Refining a minibinder against a MarR-type protein

The starting design is a 65-residue minibinder that lays two helices against a largely helical site on its target, an HTH marR-type domain-containing protein from Bacteroidota.

Target: MPAINERSTFIEETGIFFESLGMTRMAGRILGFLMVTDKEMVSFDELTQVLQASKSSISTNVKSLILVKFIKPITAPGDRKTYYTLSHDISWSEIFNKRMHELNHLISIFNKALNLRTNKKDTPAQWLNNAMEFYEWVGNEFPNLMKKWEEHQRNKTV

Starting design: DDDDDDKELANIFRGFFKRMSKVEEFARENGDSEEGRAAAVIAALFVQTIYAAKLELFLERRAER

The binder's first helix meets the target's aromatic F110, W127, F134 and Y135. Its second runs from target K148 and W137, past F96 and R99, to L67. All structures and binding outcomes here come from computation rather than measurement. Mutated residues are always the binder's, and the residues they touch are the target's.

1. Problem: Binder V23 touches target F134, and L45 sits against F96, M100 and F142. What do V23A and L45M do to binding? Solution: They enhance predicted binding and give a new running best. A23 keeps F134, while M45 adds V138. Flexible methionine may fit this hydrophobic patch better, though either mutation could be responsible.

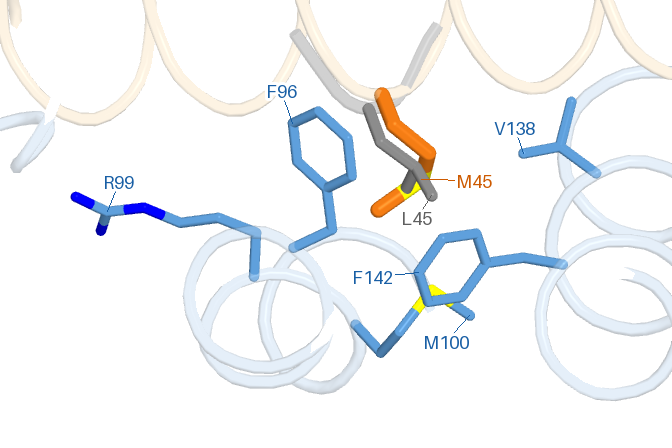
L45M among target F96, R99, M100, V138 and F142, with the old side chain gray, the new orange and target residues blue. These views use one predicted model apiece and draw its polar contacts as dashes; the discussion ignores those that don't recur across predictions.

2. Problem: R37 rests on target W137, and T49 on V68, F70 and R99. Could you check whether R37Y and T49W make a stronger partner than the running best? Solution: No, a far weaker one is predicted. No reliable pose emerges, so crowding by the bulky rings is only a guess.

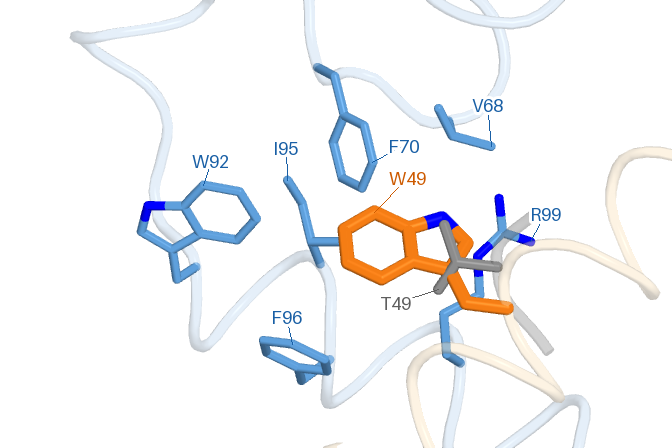
T49W with target V68, F70, W92, I95, F96 and R99.

3. Problem: F17 touches target L106, F110 and W127, while F46 touches F18, L21, F70, W92 and F96. Gain, loss or no change from F17D and F46I? Solution: A large predicted loss, with no dependable placement of the binder. Putting charged aspartate among hydrophobic residues is a plausible cause.

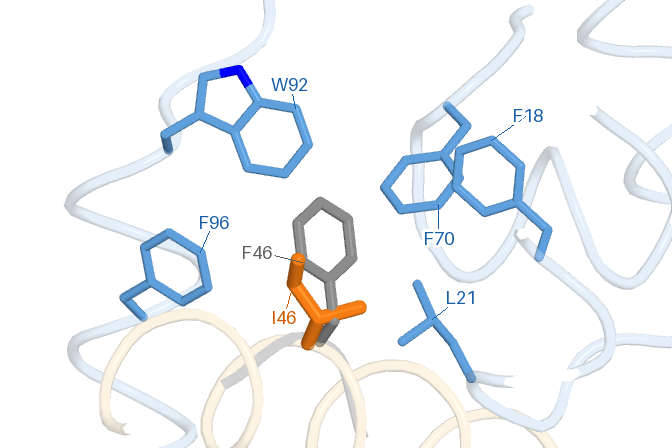
F46I with target F18, L21, F70, W92 and F96.

4. Problem: E24 lies against target F134, A52 touches R99, and E64 has no lasting partner. Are E24Q, A52R and E64R likely to harm binding? Solution: No, they are predicted to help, and all three carry forward. Q24 adds hydrogen bonds to target N130, which binder R28 now also engages. R52 forms a salt bridge with E102, despite the positive R99 nearby, and R64 stays free. Either polar addition could explain the gain.

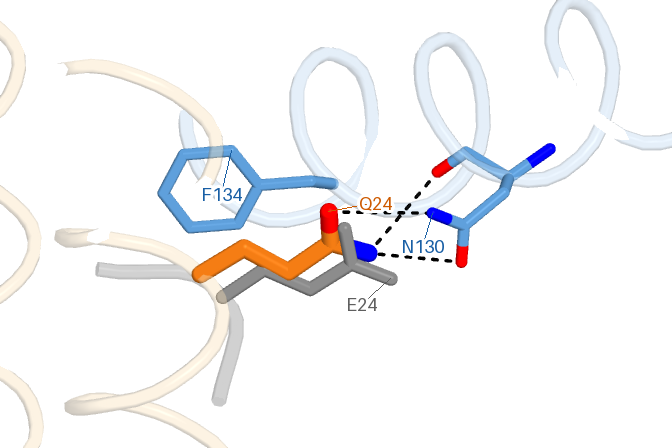
E24Q beside target N130 and F134.

5. Problem: A43 grazes target L21, V47 rests on it, F46 touches F70, W92 and F96, and Q48 meets R99 and L103. How do A43R, F46I, V47I and Q48L affect binding? Solution: They enhance modelled binding, and this variant becomes the running best. R43, I46 and I47 gather around L21, with position 46 giving up its aromatic partners, and L48 retains R99 and L103. Better burial of L21 or the more hydrophobic L48 may contribute.

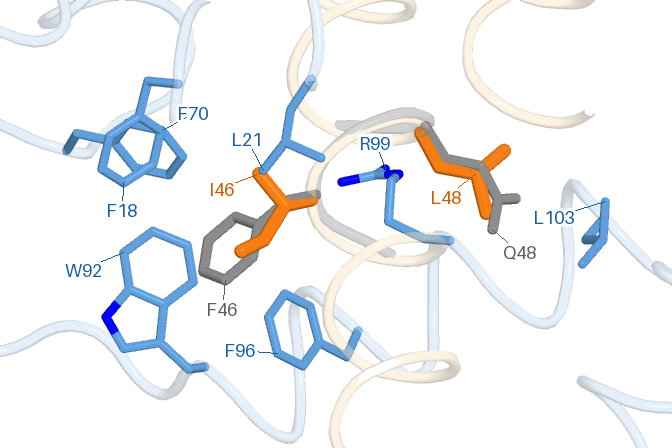
F46I and Q48L with target L21, F70, W92, F96, R99 and L103.

6. Problem: A27 touches target W137, R43 touches L21, and L57 skims L67. Do A27L, R43K and L57F give the target a stronger partner? Solution: No, a roughly equivalent one is predicted, so the running best stands. L27 adds F134, K43 keeps L21, and F57 settles on L67. Losing binder R37's salt bridge to E141 may offset the extra packing.

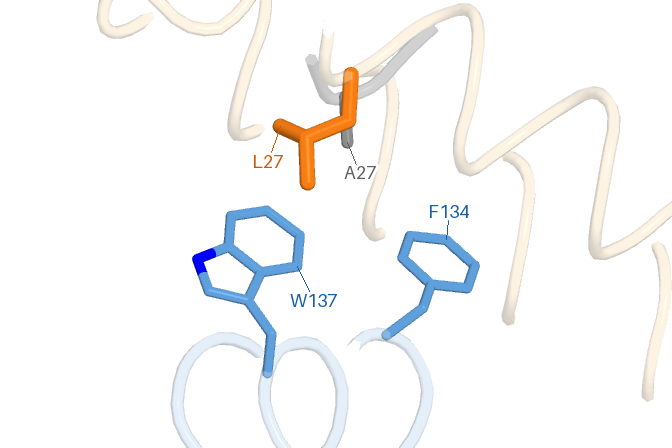
A27L beside target F134 and W137.

7. Problem: F17 sits against target F110 and W127, and M45 against F96 and F142. Gain, loss or no change from F17W and M45W? Solution: A large computed loss. W45 adds R99, M100 and V138, but W17 loses F110, and hydrogen bonding to target N130 thins. The larger rings may push the helices out of position.

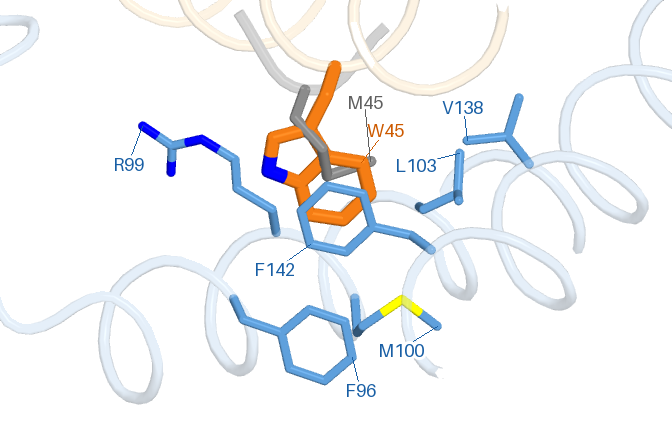
M45W among target F96, R99, M100, L103, V138 and F142.

8. Problem: F17 contacts target F110 and W127, A23 contacts F134, M45 meets F96 and F142, and A53 meets L67 and V68. Are F17D, A23V, M45I and A53D likely to be harmful? Solution: Yes, severe harm is predicted. The complex is too uncertain to read contacts from, but both aspartates would bring charge to hydrophobic surfaces, a likely cost.

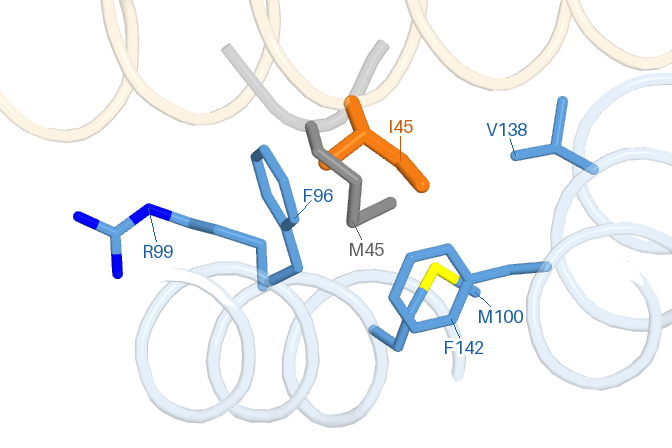
M45I with target F96, R99, M100, V138 and F142.

9. Problem: E34 pairs with target K148, A53 touches L67 and V68, and K54 hydrogen-bonds to the G22 backbone. What do E34I, A53L and K54Q do to binding? Solution: They impair predicted binding. I34 loses the salt bridge, L53 keeps only V68, and Q54 merely brushes G22. The missing polar links probably contribute.

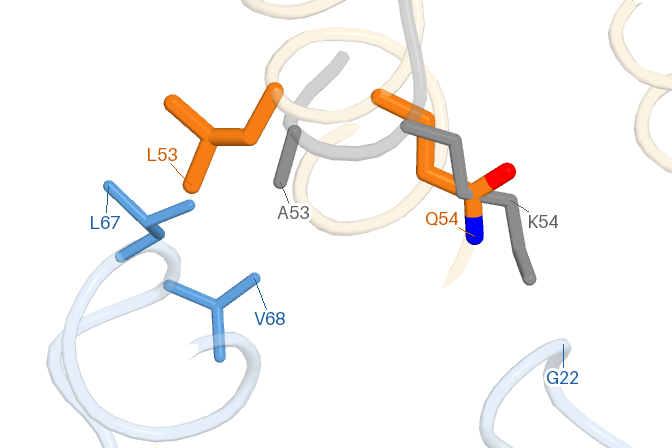
A53L and K54Q near target G22, L67 and V68.

10. Problem: A40 and V41 share target W137, and V41 also touches E141, F142 and L145. Would A40R and V41L make a stronger partner? Solution: No, a much weaker one is expected. Both keep their partners and L41 adds V138, but binder A27 leaves W137 and hydrogen bonds to target N130 are lost. The long arginine may displace the first helix.

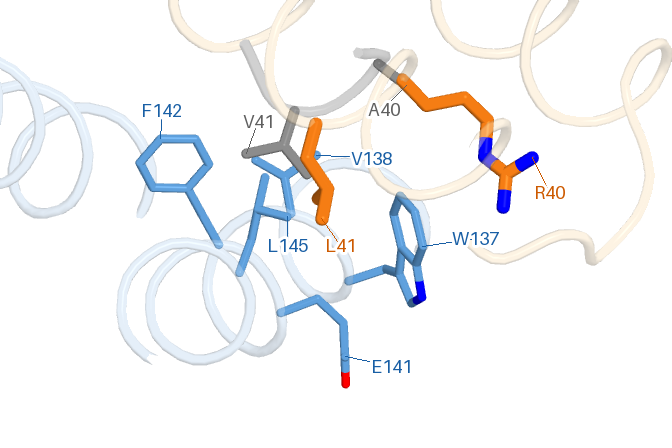
A40R and V41L with target W137, V138, E141, F142 and L145.

11. Problem: R19 hydrogen-bonds to the target backbone at E19 and S20, and R28 to N130. L48 touches R99 and L103, and R52 pairs with E102. Gain, loss or no change from R19S, R28Y, L48F and R52I? Solution: A large modelled loss. S19 only grazes G22, Y28 disengages, F48 adds E102, and I52 rests on R99. Shedding several polar links together may be the cause.

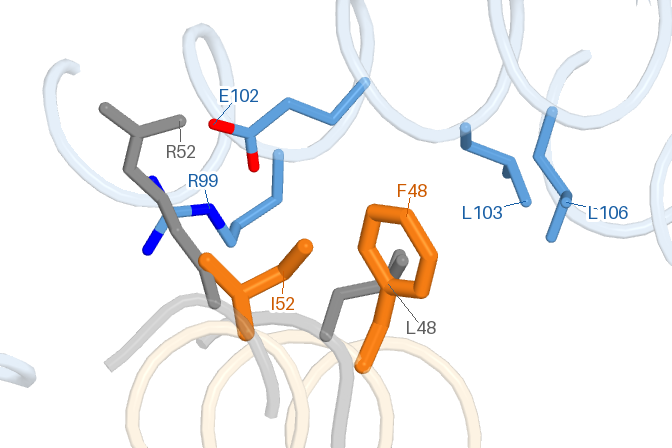
L48F and R52I near target R99, E102, L103 and L106.

12. Problem: F16 touches target L106, Y51 touches G22, and T49 lightly meets V68, I95, F96 and R99. Are F16L, T49D and Y51L likely to hurt? Solution: Yes, predicted binding falls sharply. L16 and L51 lose their partners, while D49 forms a salt bridge with R99 but lies near the negative E102. Repulsion and lost aromatic packing may outweigh the new bridge.

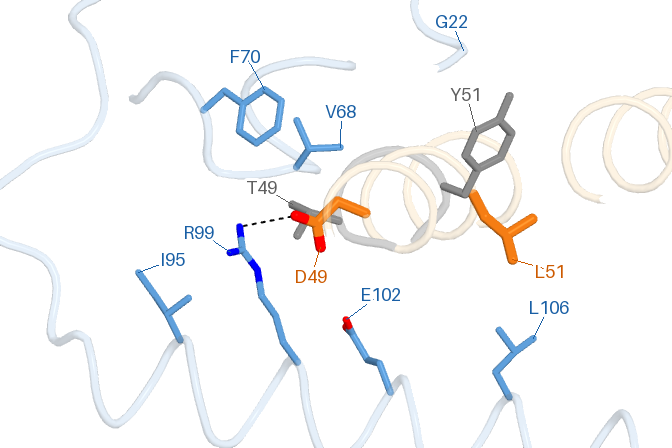
T49D and Y51L with target G22, V68, R99 and E102.

13. Problem: F17 rests on target F110 and W127, Y51 rests on G22, and E56 grazes L67. How do F17E, Y51W and E56Q affect binding? Solution: They impair computed binding. Q56 settles against L67, but E17 loses F110 and W51 leaves G22. Glutamate probably suits the aromatic patch poorly, though its effect is not isolated.

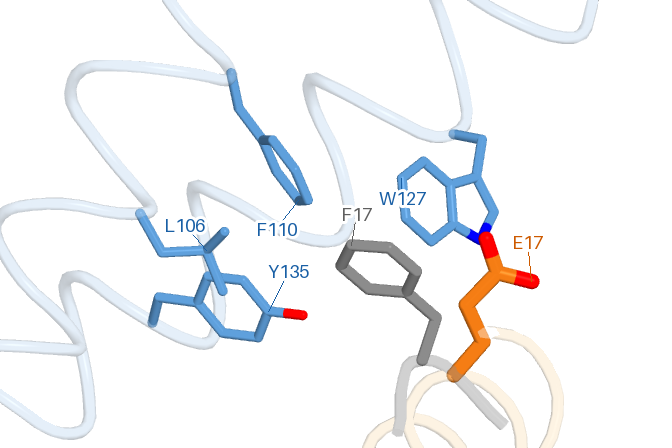
F17E among target L106, F110, W127 and Y135.

14. Problem: R19 hydrogen-bonds to the target backbone and touches L21 and G22, while V41 meets W137, E141, F142 and L145. Could you check whether R19M and V41L make a stronger partner? Solution: No, the prediction is about equal, and neither is kept. M19 preserves the packing without the hydrogen bonds, and L41 adds V138. Leucine seems tolerable here, which points to A40R in variant 10.

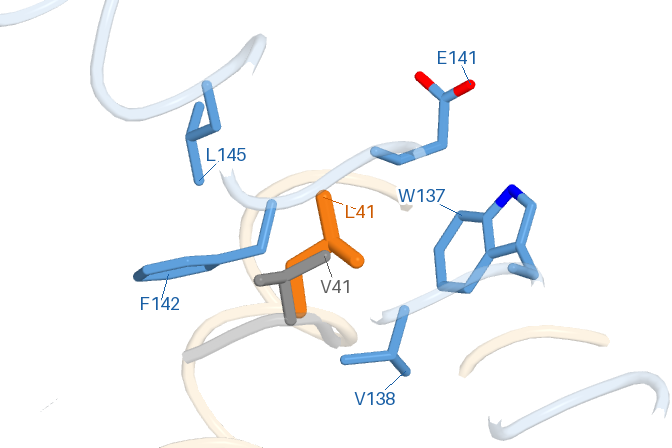
V41L among target W137, V138, E141, F142 and L145.

15. Problem: R37 lies on target W137 and pairs with E141, while A38 skims L145. Gain, loss or no change from R37M and A38G? Solution: A large predicted loss. M37 keeps only W137, and G38 still skims L145. Other variants lose the E141 bridge without penalty, so the contacts explain little. Glycine may destabilize the helix.

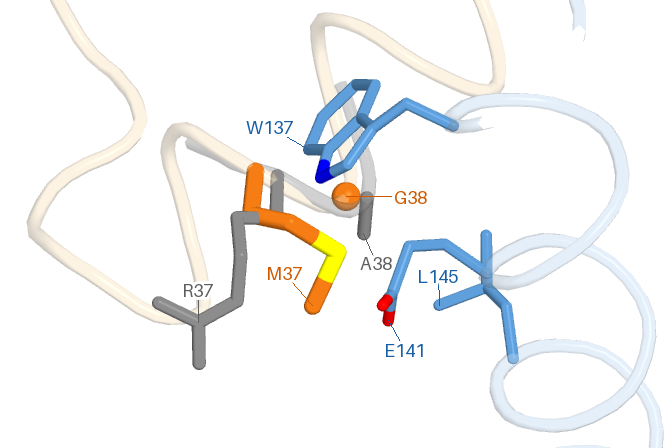
R37M and A38G near target W137, E141 and L145.

16. Problem: A27 touches target W137, and R52 pairs with E102 beside R99. Are A27L and R52F likely to be harmful? Solution: No, they are predicted to be about neutral, and the running best stands. L27 adds F134, and F52 lies against R99 and E102. Added packing and relief from repulsion may compensate for the lost salt bridge.

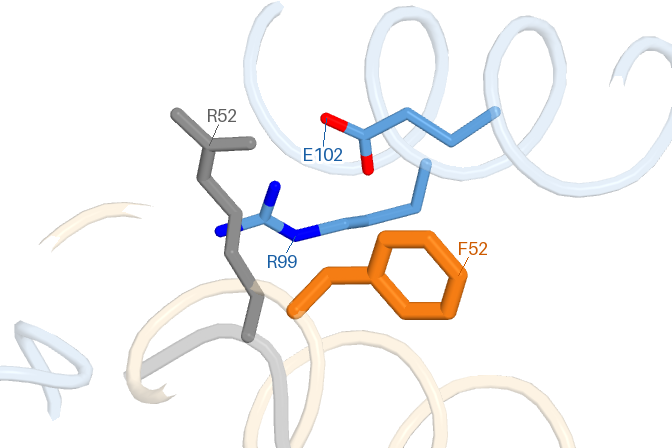
R52F beside target R99 and E102.

The best design overall is variant 5, predicted to bind far better than the start, with a confidently modelled interface. It carries V23A, E24Q, A43R, L45M, F46I, V47I, Q48L, A52R and E64R.

Final design: DDDDDDKELANIFRGFFKRMSKAQEFARENGDSEEGRAAAVIRAMIILTIYRAKLELFLERRARR

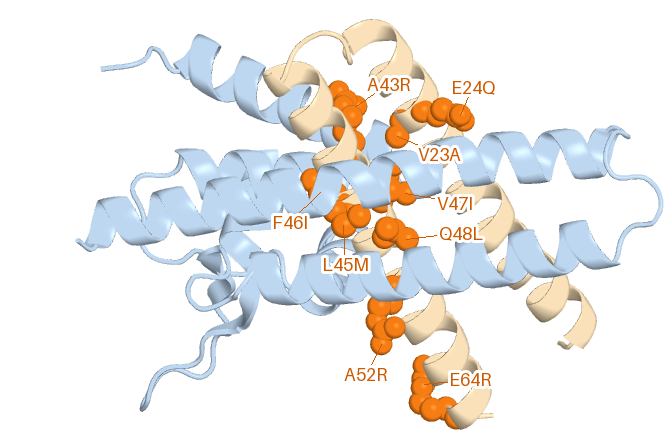
The final complex, with the target pale blue, the binder pale orange and side chains that differ from the start as orange spheres.

The predictions favor a closely fitted hydrophobic face on the binder. That means phenylalanine at 17 against target F110 and W127, small residues at 23 and 40 against F134 and W137, and medium aliphatic side chains at 41 and 45 against F142. Isoleucines at 46, 47 and 50 cover target L21, and leucine at 48 meets L103.

Around that face, they favor polar partners: binder Q24 for target N130, E34 for K148, R37 for E141, and K54 for the G22 backbone. Positions 19 and 52 appear to accept either arginine or a hydrophobic residue that keeps the packing.

Because mutations come in groups, individual blame remains an inference. Still, the predictions argue against acids at 17, 49 and 53, tryptophan at 17, 45 and 49, arginine at 40, glycine at 38, and replacing the binder's F16 and Y51.